# Designing a minibinder against an ABM domain-containing protein

The target is an ABM domain-containing protein: MASNLEKNNSYYAVIFTSNLSNDTADYSTVADKMEELAKQQPGFLDIESARDHSGLGITISYWESLEAIENWKQNVLHKEAKKRGREQWYENFHLRICLVEKEFKFHRGTL

The starting binder has 85 residues: NEASRSRSRRIFESQRDFLVSQIRSHERDGGNPAILDLFREMLALLERADAAGAFPEDGEDTPAGRSAIANFARLFEMLGIPPDD

Co-folded model of the target and the binder:
């Protein structure tokens, strides 16, 4: 493909960092369904998350474009429905939308 | 009464009202069925905790109540939805 290499290598990361208490396994089935649903969205690339024992959580989703992120938001949150007040659900959070300009991968030989 | 309600009770009510509003909008406007089903499952989890006494009308937070609202917030975080601007 004779594409613009600079443009074709860029993608976006949505980084959600928060503090929450740790939790039981009862929510694992719903979490799996959420991940599968996100994987089906146009422009979705990947998702990863980590939590530690202090309650610090980081979830990063990766998307082809800002439009893909906006489309996902609109599919989940209807405009005419209540959307506000979500901040109070968290002790604190940061959400960042970042352009990923470069990446470097390493895999130790696992096979 | 809001002045006497625990923090976890107030947050549960916010989470429940959010889900009810989104579910009704998805039902009315023909939203994505998979999203609708997901919100219904999340609402059922919150309401089950409430029915089990996790969110007393008055008094202190319970460990189960704190866990339930945190689990909801964590699940919603996994959707990766930016706040409205």
């Amino acid at each position: 493909m004779a594409s613009n290499l600079e443009k074709n290598n860029s993608y976006y990361a949505v980084i959600f960092t928060s503090n929450l208490s740790n939790d039981t396994a009862d929510y694992s089935t719903v979490a799996d369904k959420m991940e599968e649903l996100a994987k089906q969205q146009p422009g979705f690339l990947d998702i990863e998350s980590a939590r530690d024992h202090s309650g610090l959580g980081i979830t990063i989703s990766y998307w082809e474009s800002l439009e893909a992120i906006e489309n996902w938001k609109q599919n989940v949150l209807h405009k005419e429905a209540k959307k506000r007040g979500r901040e109070q659900w968290y002790e604190n959070f940061h959400l960042r939308i970042c352009l990923v300009e470069k990446e470097f991968k390493f895999h130790r030989g696992t096979l | 009464n809001e002045a006497s309600r625990s923090r976890s009770r107030r947050i549960f009510e916010s989470q429940r009202d959010f889900l009810v509003s989104q579910i009704r909008s998805h039902e009315r406007d023909g939203g994505n069925p998979a999203i609708l089903d997901l919100f219904r499952e999340m609402l059922a989890l919150l309401e089950r905790a409430d029915a089990a006494g996790a969110f007393p009308e008055d008094g202190e937070d319970t460990p189960a109540g704190r866990s339930a609202i945190a689990n909801f917030a964590r699940l919603f975080e996994m959707l990766g939805i930016p706040p409205d601007d």

The site spans helices, loops and strands of the target. Binder helix 1 runs along target L77, H78 and W89, while helix 2 lies against target V30, K33 and M34. Helix 3 touches both patches and reaches the strand residues F16, S18 and T59 of the target. The binder's tail rests near target K73 and R86.

All structures and outcomes here are computed, not measured, with each effect coming from a comparison of predicted interfaces. Each trial makes two substitutions in the parent sequence, the best binder so far, so its outcome belongs to the pair.

## Helix 3 and its neighbours

Trial 1 changes L to R at position 38 and F to P at position 76. This variant is predicted to bind far less tightly than the parent sequence and is discarded. Binder L38 originally touches target V30 and M34, and binder F76 touches target L77 and W89. The variant cannot be placed reliably on the target. Plausibly, arginine brings charge into a nonpolar patch, while proline removes an aromatic ring and breaks the backbone hydrogen bonding of helix 3.

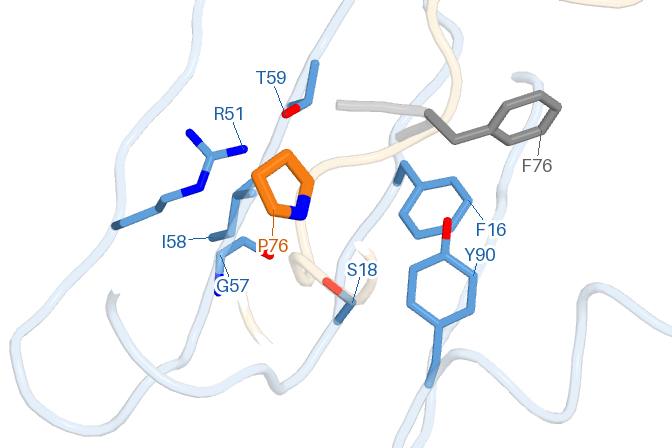
F to P at position 76, overlaid on the parent's pose near target F16, S18 and Y90, with the old side chain gray, the new one orange and target residues blue. Throughout, dashed lines are the polar contacts of just the one model drawn; the text goes by what most predictions agree on, which may be fewer bonds.

Trial 2 changes A to Q at position 70 and L to Y at position 75. Predicted binding is about the same, and the parent sequence stands. Binder Q70 still touches target L20 and adds a hydrogen bond to target S21. Binder Y75 keeps leucine's contacts with target V30, A31 and M34, trading target Y27 for hydrogen bonds to target S28 and the D26 backbone. Such bonds may only repay the cost of displacing water.

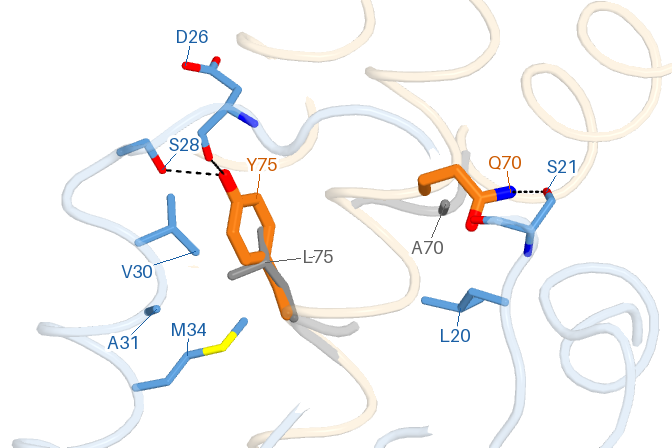
L to Y at position 75 and A to Q at position 70, with target L20, S21, D26, S28 and M34.

Trial 3 changes A to Q at position 73 and L to Y at position 79. With these in the binder, predicted affinity roughly holds, and neither is kept. Binder Q73 stays against target L20, W89 and Y90, with a hydrogen bond to the W89 backbone replacing one to Y90. Binder Y79 retains target M34 and W72 and also reaches V76. The larger side chains seem to fit without a net benefit.

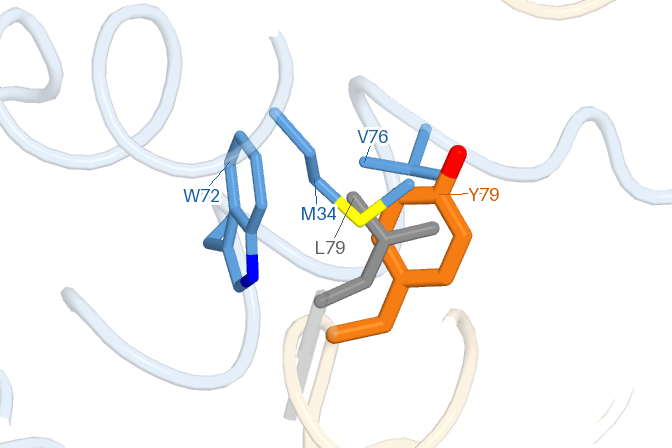
L to Y at position 79, with target M34, W72 and V76.

## Around target H78, W89 and M34

Trial 4 changes H to F at position 26 and P to A at position 82. Modelled engagement of the target improves, and the variant becomes the parent sequence. Binder F26 replaces histidine's hydrogen bonds to target H78 and the V76 backbone with packing against both residues. Binder A82 only grazes the target, whereas proline touches target K73 and L95 and bonds to R86. Meanwhile binder P83 gains target F16. Either the nonpolar ring or a more flexible tail could account for the gain.

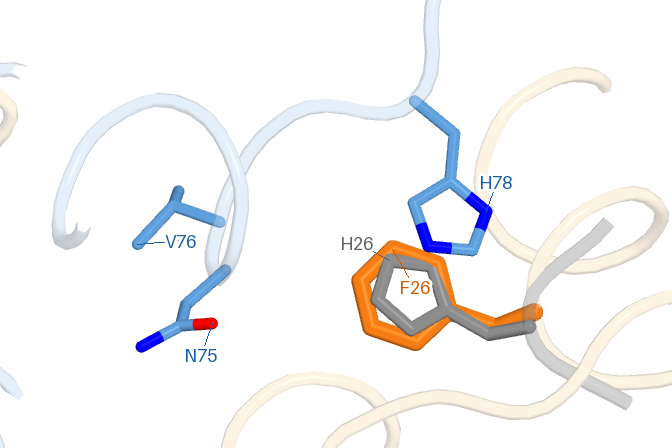
H to F at position 26, with target N75, V76 and H78.

Trial 5 changes Q to M at position 15 and N to Q at position 71. The variant is predicted to bind less tightly, so the parent sequence stays. Binder position 15 rests on target W89 either way. Binder Q71 extends from target A25 to D23 and Y27 and forms new hydrogen bonds, but binder Q22 and S25 each lose a contact with target H78. The local gain may come at the expense of fit elsewhere.

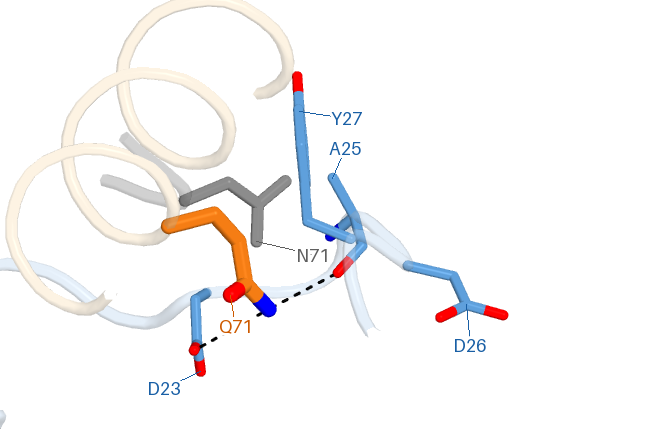
N to Q at position 71, with target D23, A25 and Y27.

Trial 6 changes I to S at position 11 and L to A at position 79. Predicted binding is stronger, and both substitutions are carried forward. Binder S11 largely gives up isoleucine's contact with target W89. Binder A79 loses target V76 but keeps M34 and the backbone hydrogen bond to W72, against which it now packs. Binder M42, L75 and I81 gain target V30, M34 and V76, respectively, suggesting that the neighbours settle closer.

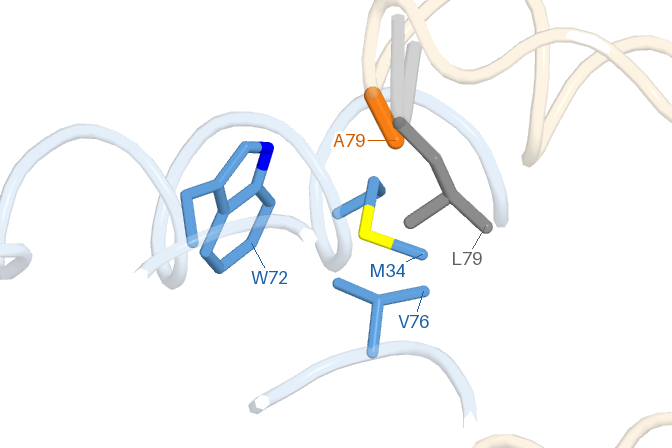
L to A at position 79, with target M34, W72 and V76.

Trial 7 changes Q to F at position 22 and F to Y at position 76. Predicted affinity falls sharply, and the pair is dropped. Binder F22 still touches target H78 but loses glutamine's hydrogen bond to its backbone and the contact with target A81. Binder Y76 stays on target W89. The pose shifts, and binder F18 leaves target L77 and R86. The missing bond, the added hydroxyl or both may unseat the binder.

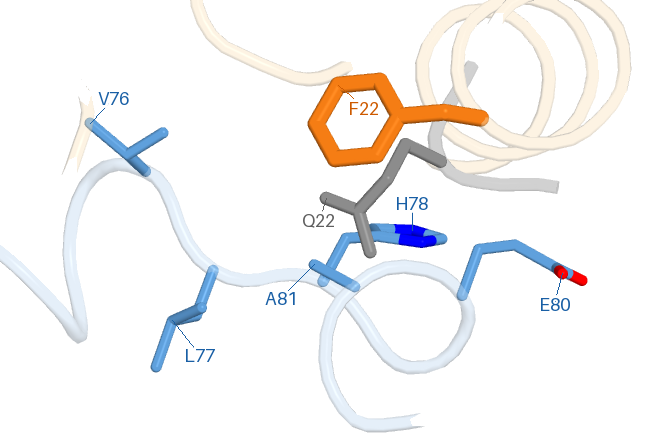
Q to F at position 22, with target L77, H78 and A81.

Trial 8 changes F to L at position 18 and A to L at position 79. Modelled engagement is reduced, and the parent sequence is retained. Binder F18 spans target L77, R86 and W89, whereas leucine reaches only W89, suggesting that a broad ring suits this surface. Binder L79 regains target V76, but binder L75 loses target M34.

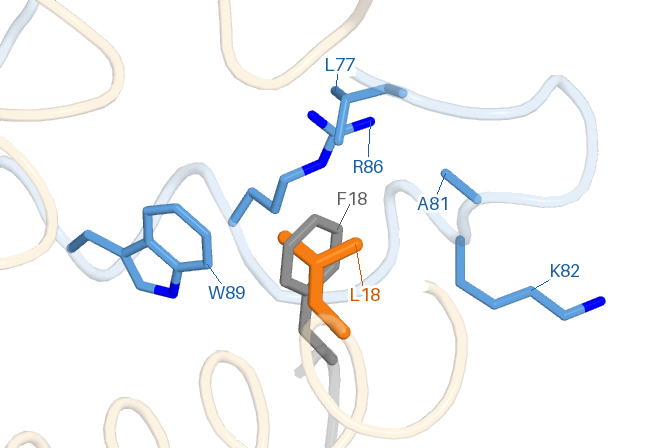
F to L at position 18, with target L77, R86 and W89.

Trial 9 changes Q to M at position 15 and L to F at position 75. This variant is predicted to bind more tightly and becomes the parent sequence. Binder M15 keeps the contact with target W89. Binder F75 leaves target V30 and bridges M34, V76 and L77, a nonpolar cluster suited to a phenyl ring. The more polar tyrosine of trial 2 does not make this bridge. Since M15 also appears in the weaker variant of trial 5, F75 is the likelier contributor, though neither is tested alone.

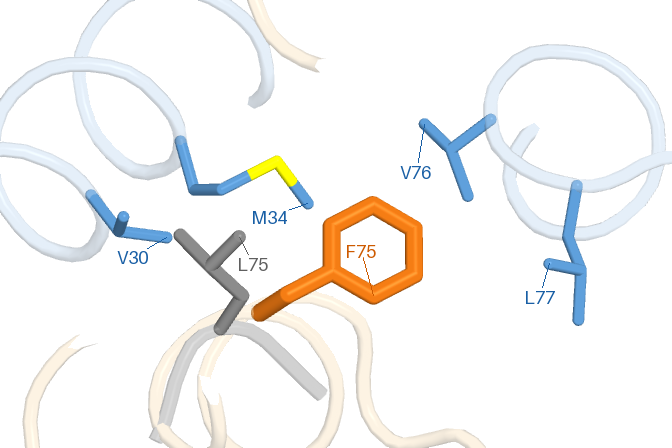
L to F at position 75, with target V30, M34, V76 and L77.

## The target's strands and the helix 1 contact

Trial 10 changes S to L at position 67 and E to W at position 77. Predicted binding is much weaker, and neither is kept. Binder L67 gains target S21, N22 and Y27, where serine makes almost no contact. Binder W77 lies against target F16, L20 and T59 but forfeits glutamate's hydrogen bond to target S18 and salt bridge with R51. Extra packing apparently cannot replace those polar partners.

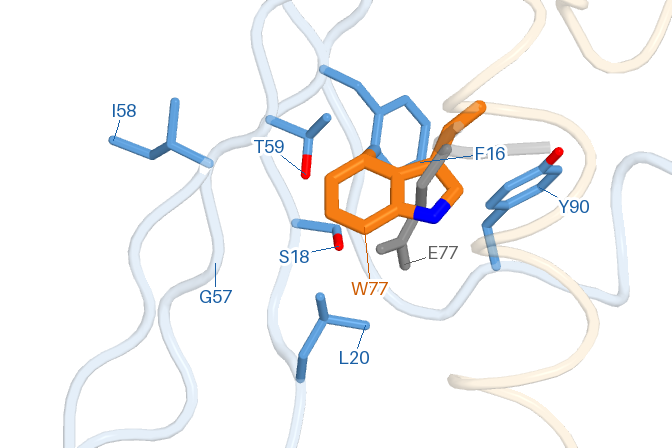
E to W at position 77, with target F16, S18, L20 and T59.

Trial 11 changes F to W at position 18 and G to E at position 31. Expected affinity is little changed, so the parent sequence remains. Binder W18 keeps target L77 and W89, exchanging E80 and R86 for a hydrogen bond to the target K82 backbone. Binder E31 finds no lasting partner, and glycine only brushes target H78. Either aromatic ring seems adequate at position 18.

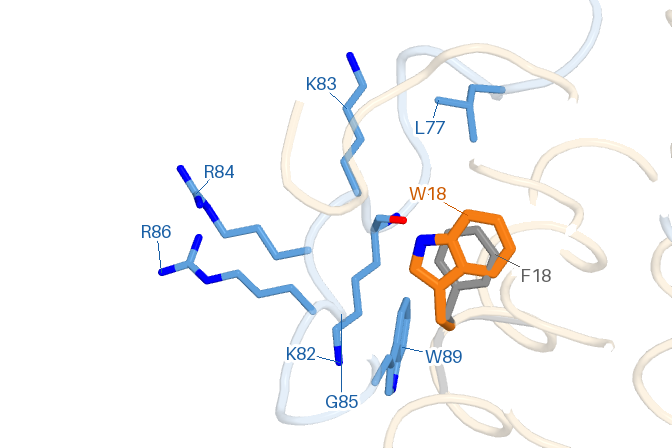
F to W at position 18, with target L77, K82, R86 and W89.

Trial 12 changes Q to Y at position 22 and D to F at position 84. Modelled engagement is greatly reduced, and the variant is set aside. Binder Y22 still touches target L77 and H78, but its hydrogen bond goes to the backbone of target N75 instead of H78, and binder F26 loses H78. Binder F84 packs against target R86, E87 and F93, where aspartate has little contact. As in trial 7, a ring at position 22 may disturb helix 1.

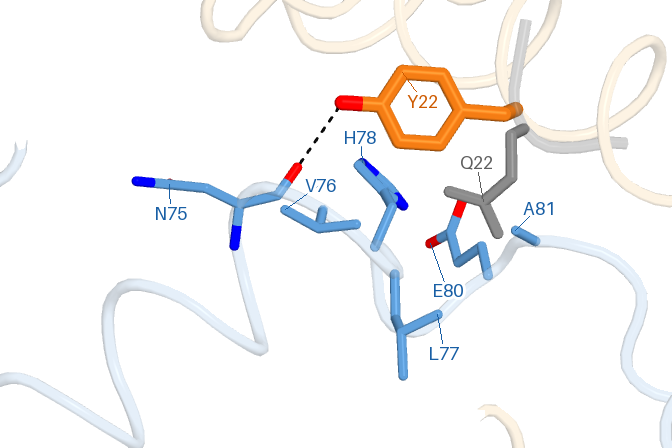
Q to Y at position 22, with target N75, L77, H78 and A81.

Trial 13 changes I to W at position 69 and M to F at position 78. The variant is predicted to bind less tightly and is not kept. Binder position 69 touches target W89 in both forms. Binder F78 keeps methionine's contacts with target A31, M34, E35 and I47 and adds S49 and T59. These local contacts do not explain the decline, although hydrogen bonds to target H78 and T29 disappear elsewhere.

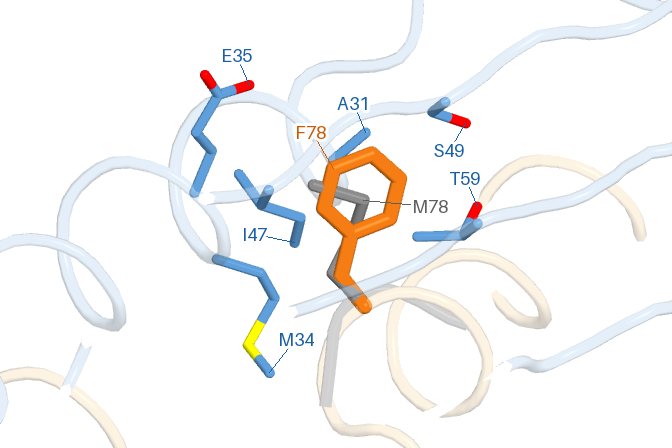
M to F at position 78, with target A31, M34, I47, S49 and T59.

Trial 14 changes Q to V at position 22 and E to M at position 77. Predicted binding is weaker, and the parent sequence stands. Binder V22 scarcely reaches target L77 and H78 and loses the hydrogen bond to the H78 backbone. Binder M77 packs along target F16, T17 and S18 without glutamate's links to S18 and R51. Either polar loss could be responsible.

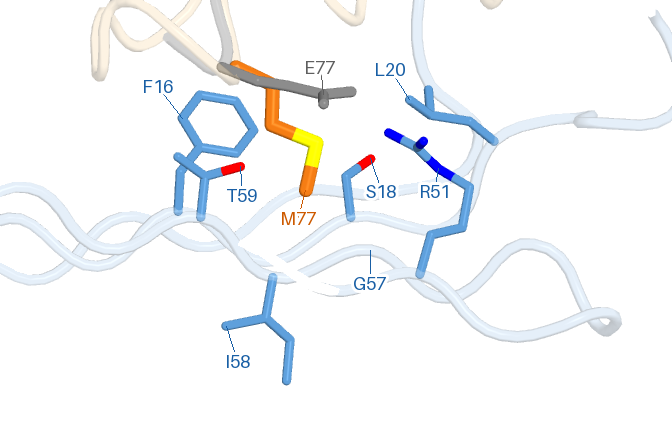
E to M at position 77, with target F16, S18, R51 and I58.

Trial 15 changes E to W at position 41 and E to L at position 77. Predicted affinity falls, and both are dropped. Binder W41 touches target T29 and K33 but loses the salt bridge with K33. Binder L77 meets target F16, Y90 and F93, giving up S18 and R51, and the pose shifts. The two charge pairs may help hold the binder in register.

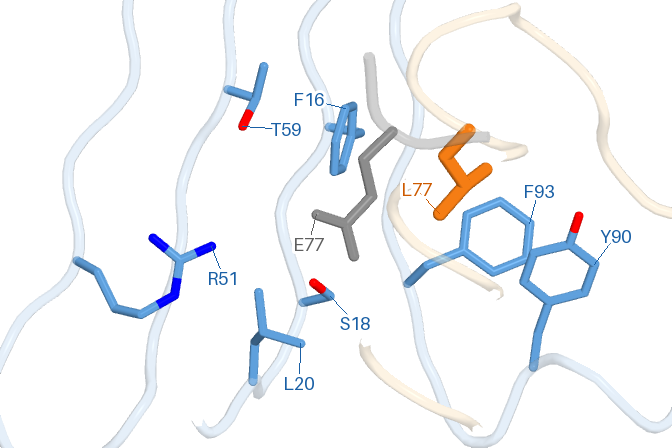
E to L at position 77, with target F16, S18, R51, Y90 and F93.

## Along the target's helices

Trial 16 changes M to F at position 15 and N to L at position 71. Modelled engagement is greatly reduced, so the parent sequence stays. Binder F15 rests on target W89 as methionine does. In this parent, binder N71 forms hydrogen bonds to target S28, T29 and the backbone of T29 and V30. Leucine merely touches target Y27 and V30, making the lost network the likelier cause.

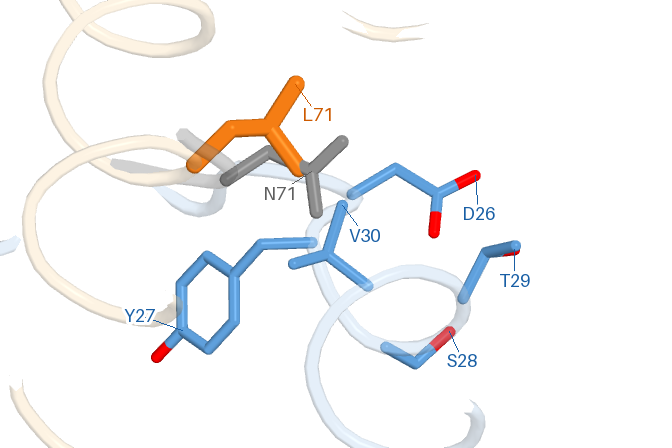
N to L at position 71, with target Y27, S28, T29 and V30.

Trial 17 changes R to H at position 10 and F to S at position 39. The variant is predicted to bind about as tightly as the parent sequence, which is retained. Binder R10 and F39 only skim target Q88 and V76, respectively. Binder H10 gains a backbone hydrogen bond to target Q88, and binder S39 has no stable contact. Both positions appear peripheral in this parent.

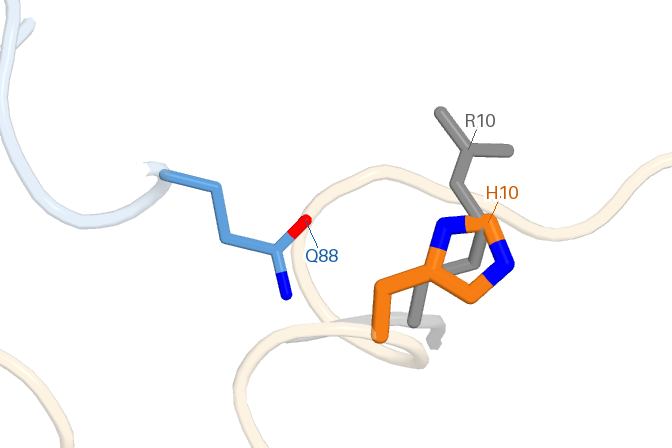
R to H at position 10, with target Q88.

Trial 18 changes F to H at position 26 and A to L at position 79, restoring two starting residues. Predicted binding is weaker, and neither is kept. Binder H26 stays on target H78 and regains its bond to the target V76 backbone. Binder L79 adds packing against target M34, W72, V76 and L77, while binder N32 loses target N75. The contacts give no clear explanation, and simple crowding is doubtful because trial 3 tolerates tyrosine at position 79.

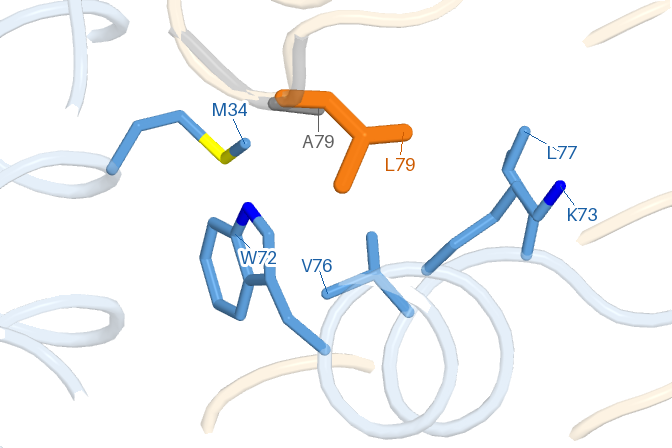
A to L at position 79, with target M34, W72, V76 and L77.

## The whole interface

The best design carries the substitutions of trials 4, 6 and 9, giving binder S11, M15, F26, F75, A79 and A82. It is predicted to bind far more tightly than the starting binder.

Its sequence is: NEASRSRSRRSFESMRDFLVSQIRSFERDGGNPAILDLFREMLALLERADAAGAFPEDGEDTPAGRSAIANFARFFEMAGIAPDD

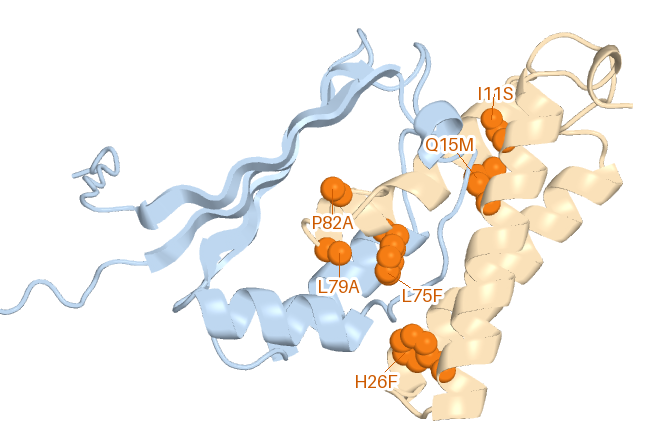
The final complex, with the target pale blue, the binder pale orange and side chains that differ from the start shown as orange spheres.

The predictions favor a binder that combines nonpolar packing with a few specific polar anchors, though every preference is inferred from paired substitutions. For packing, they favor an aromatic ring at binder position 18 across target L77 and W89, phenylalanine at 75 against target M34, V76 and L77, and phenylalanine at 26 beside target H78. Binder F76 and M78 are best retained, and alanine is preferred to leucine at 79.

The favored anchors are binder Q22 for the target H78 backbone, binder N71 for target S28 to V30, and binder E77 for target S18 and R51, perhaps with binder E41 for target K33. The predictions argue against proline within helix 3, charge at position 38, and above all trading these anchors for hydrophobic or aromatic side chains, even when the replacement touches more of the target.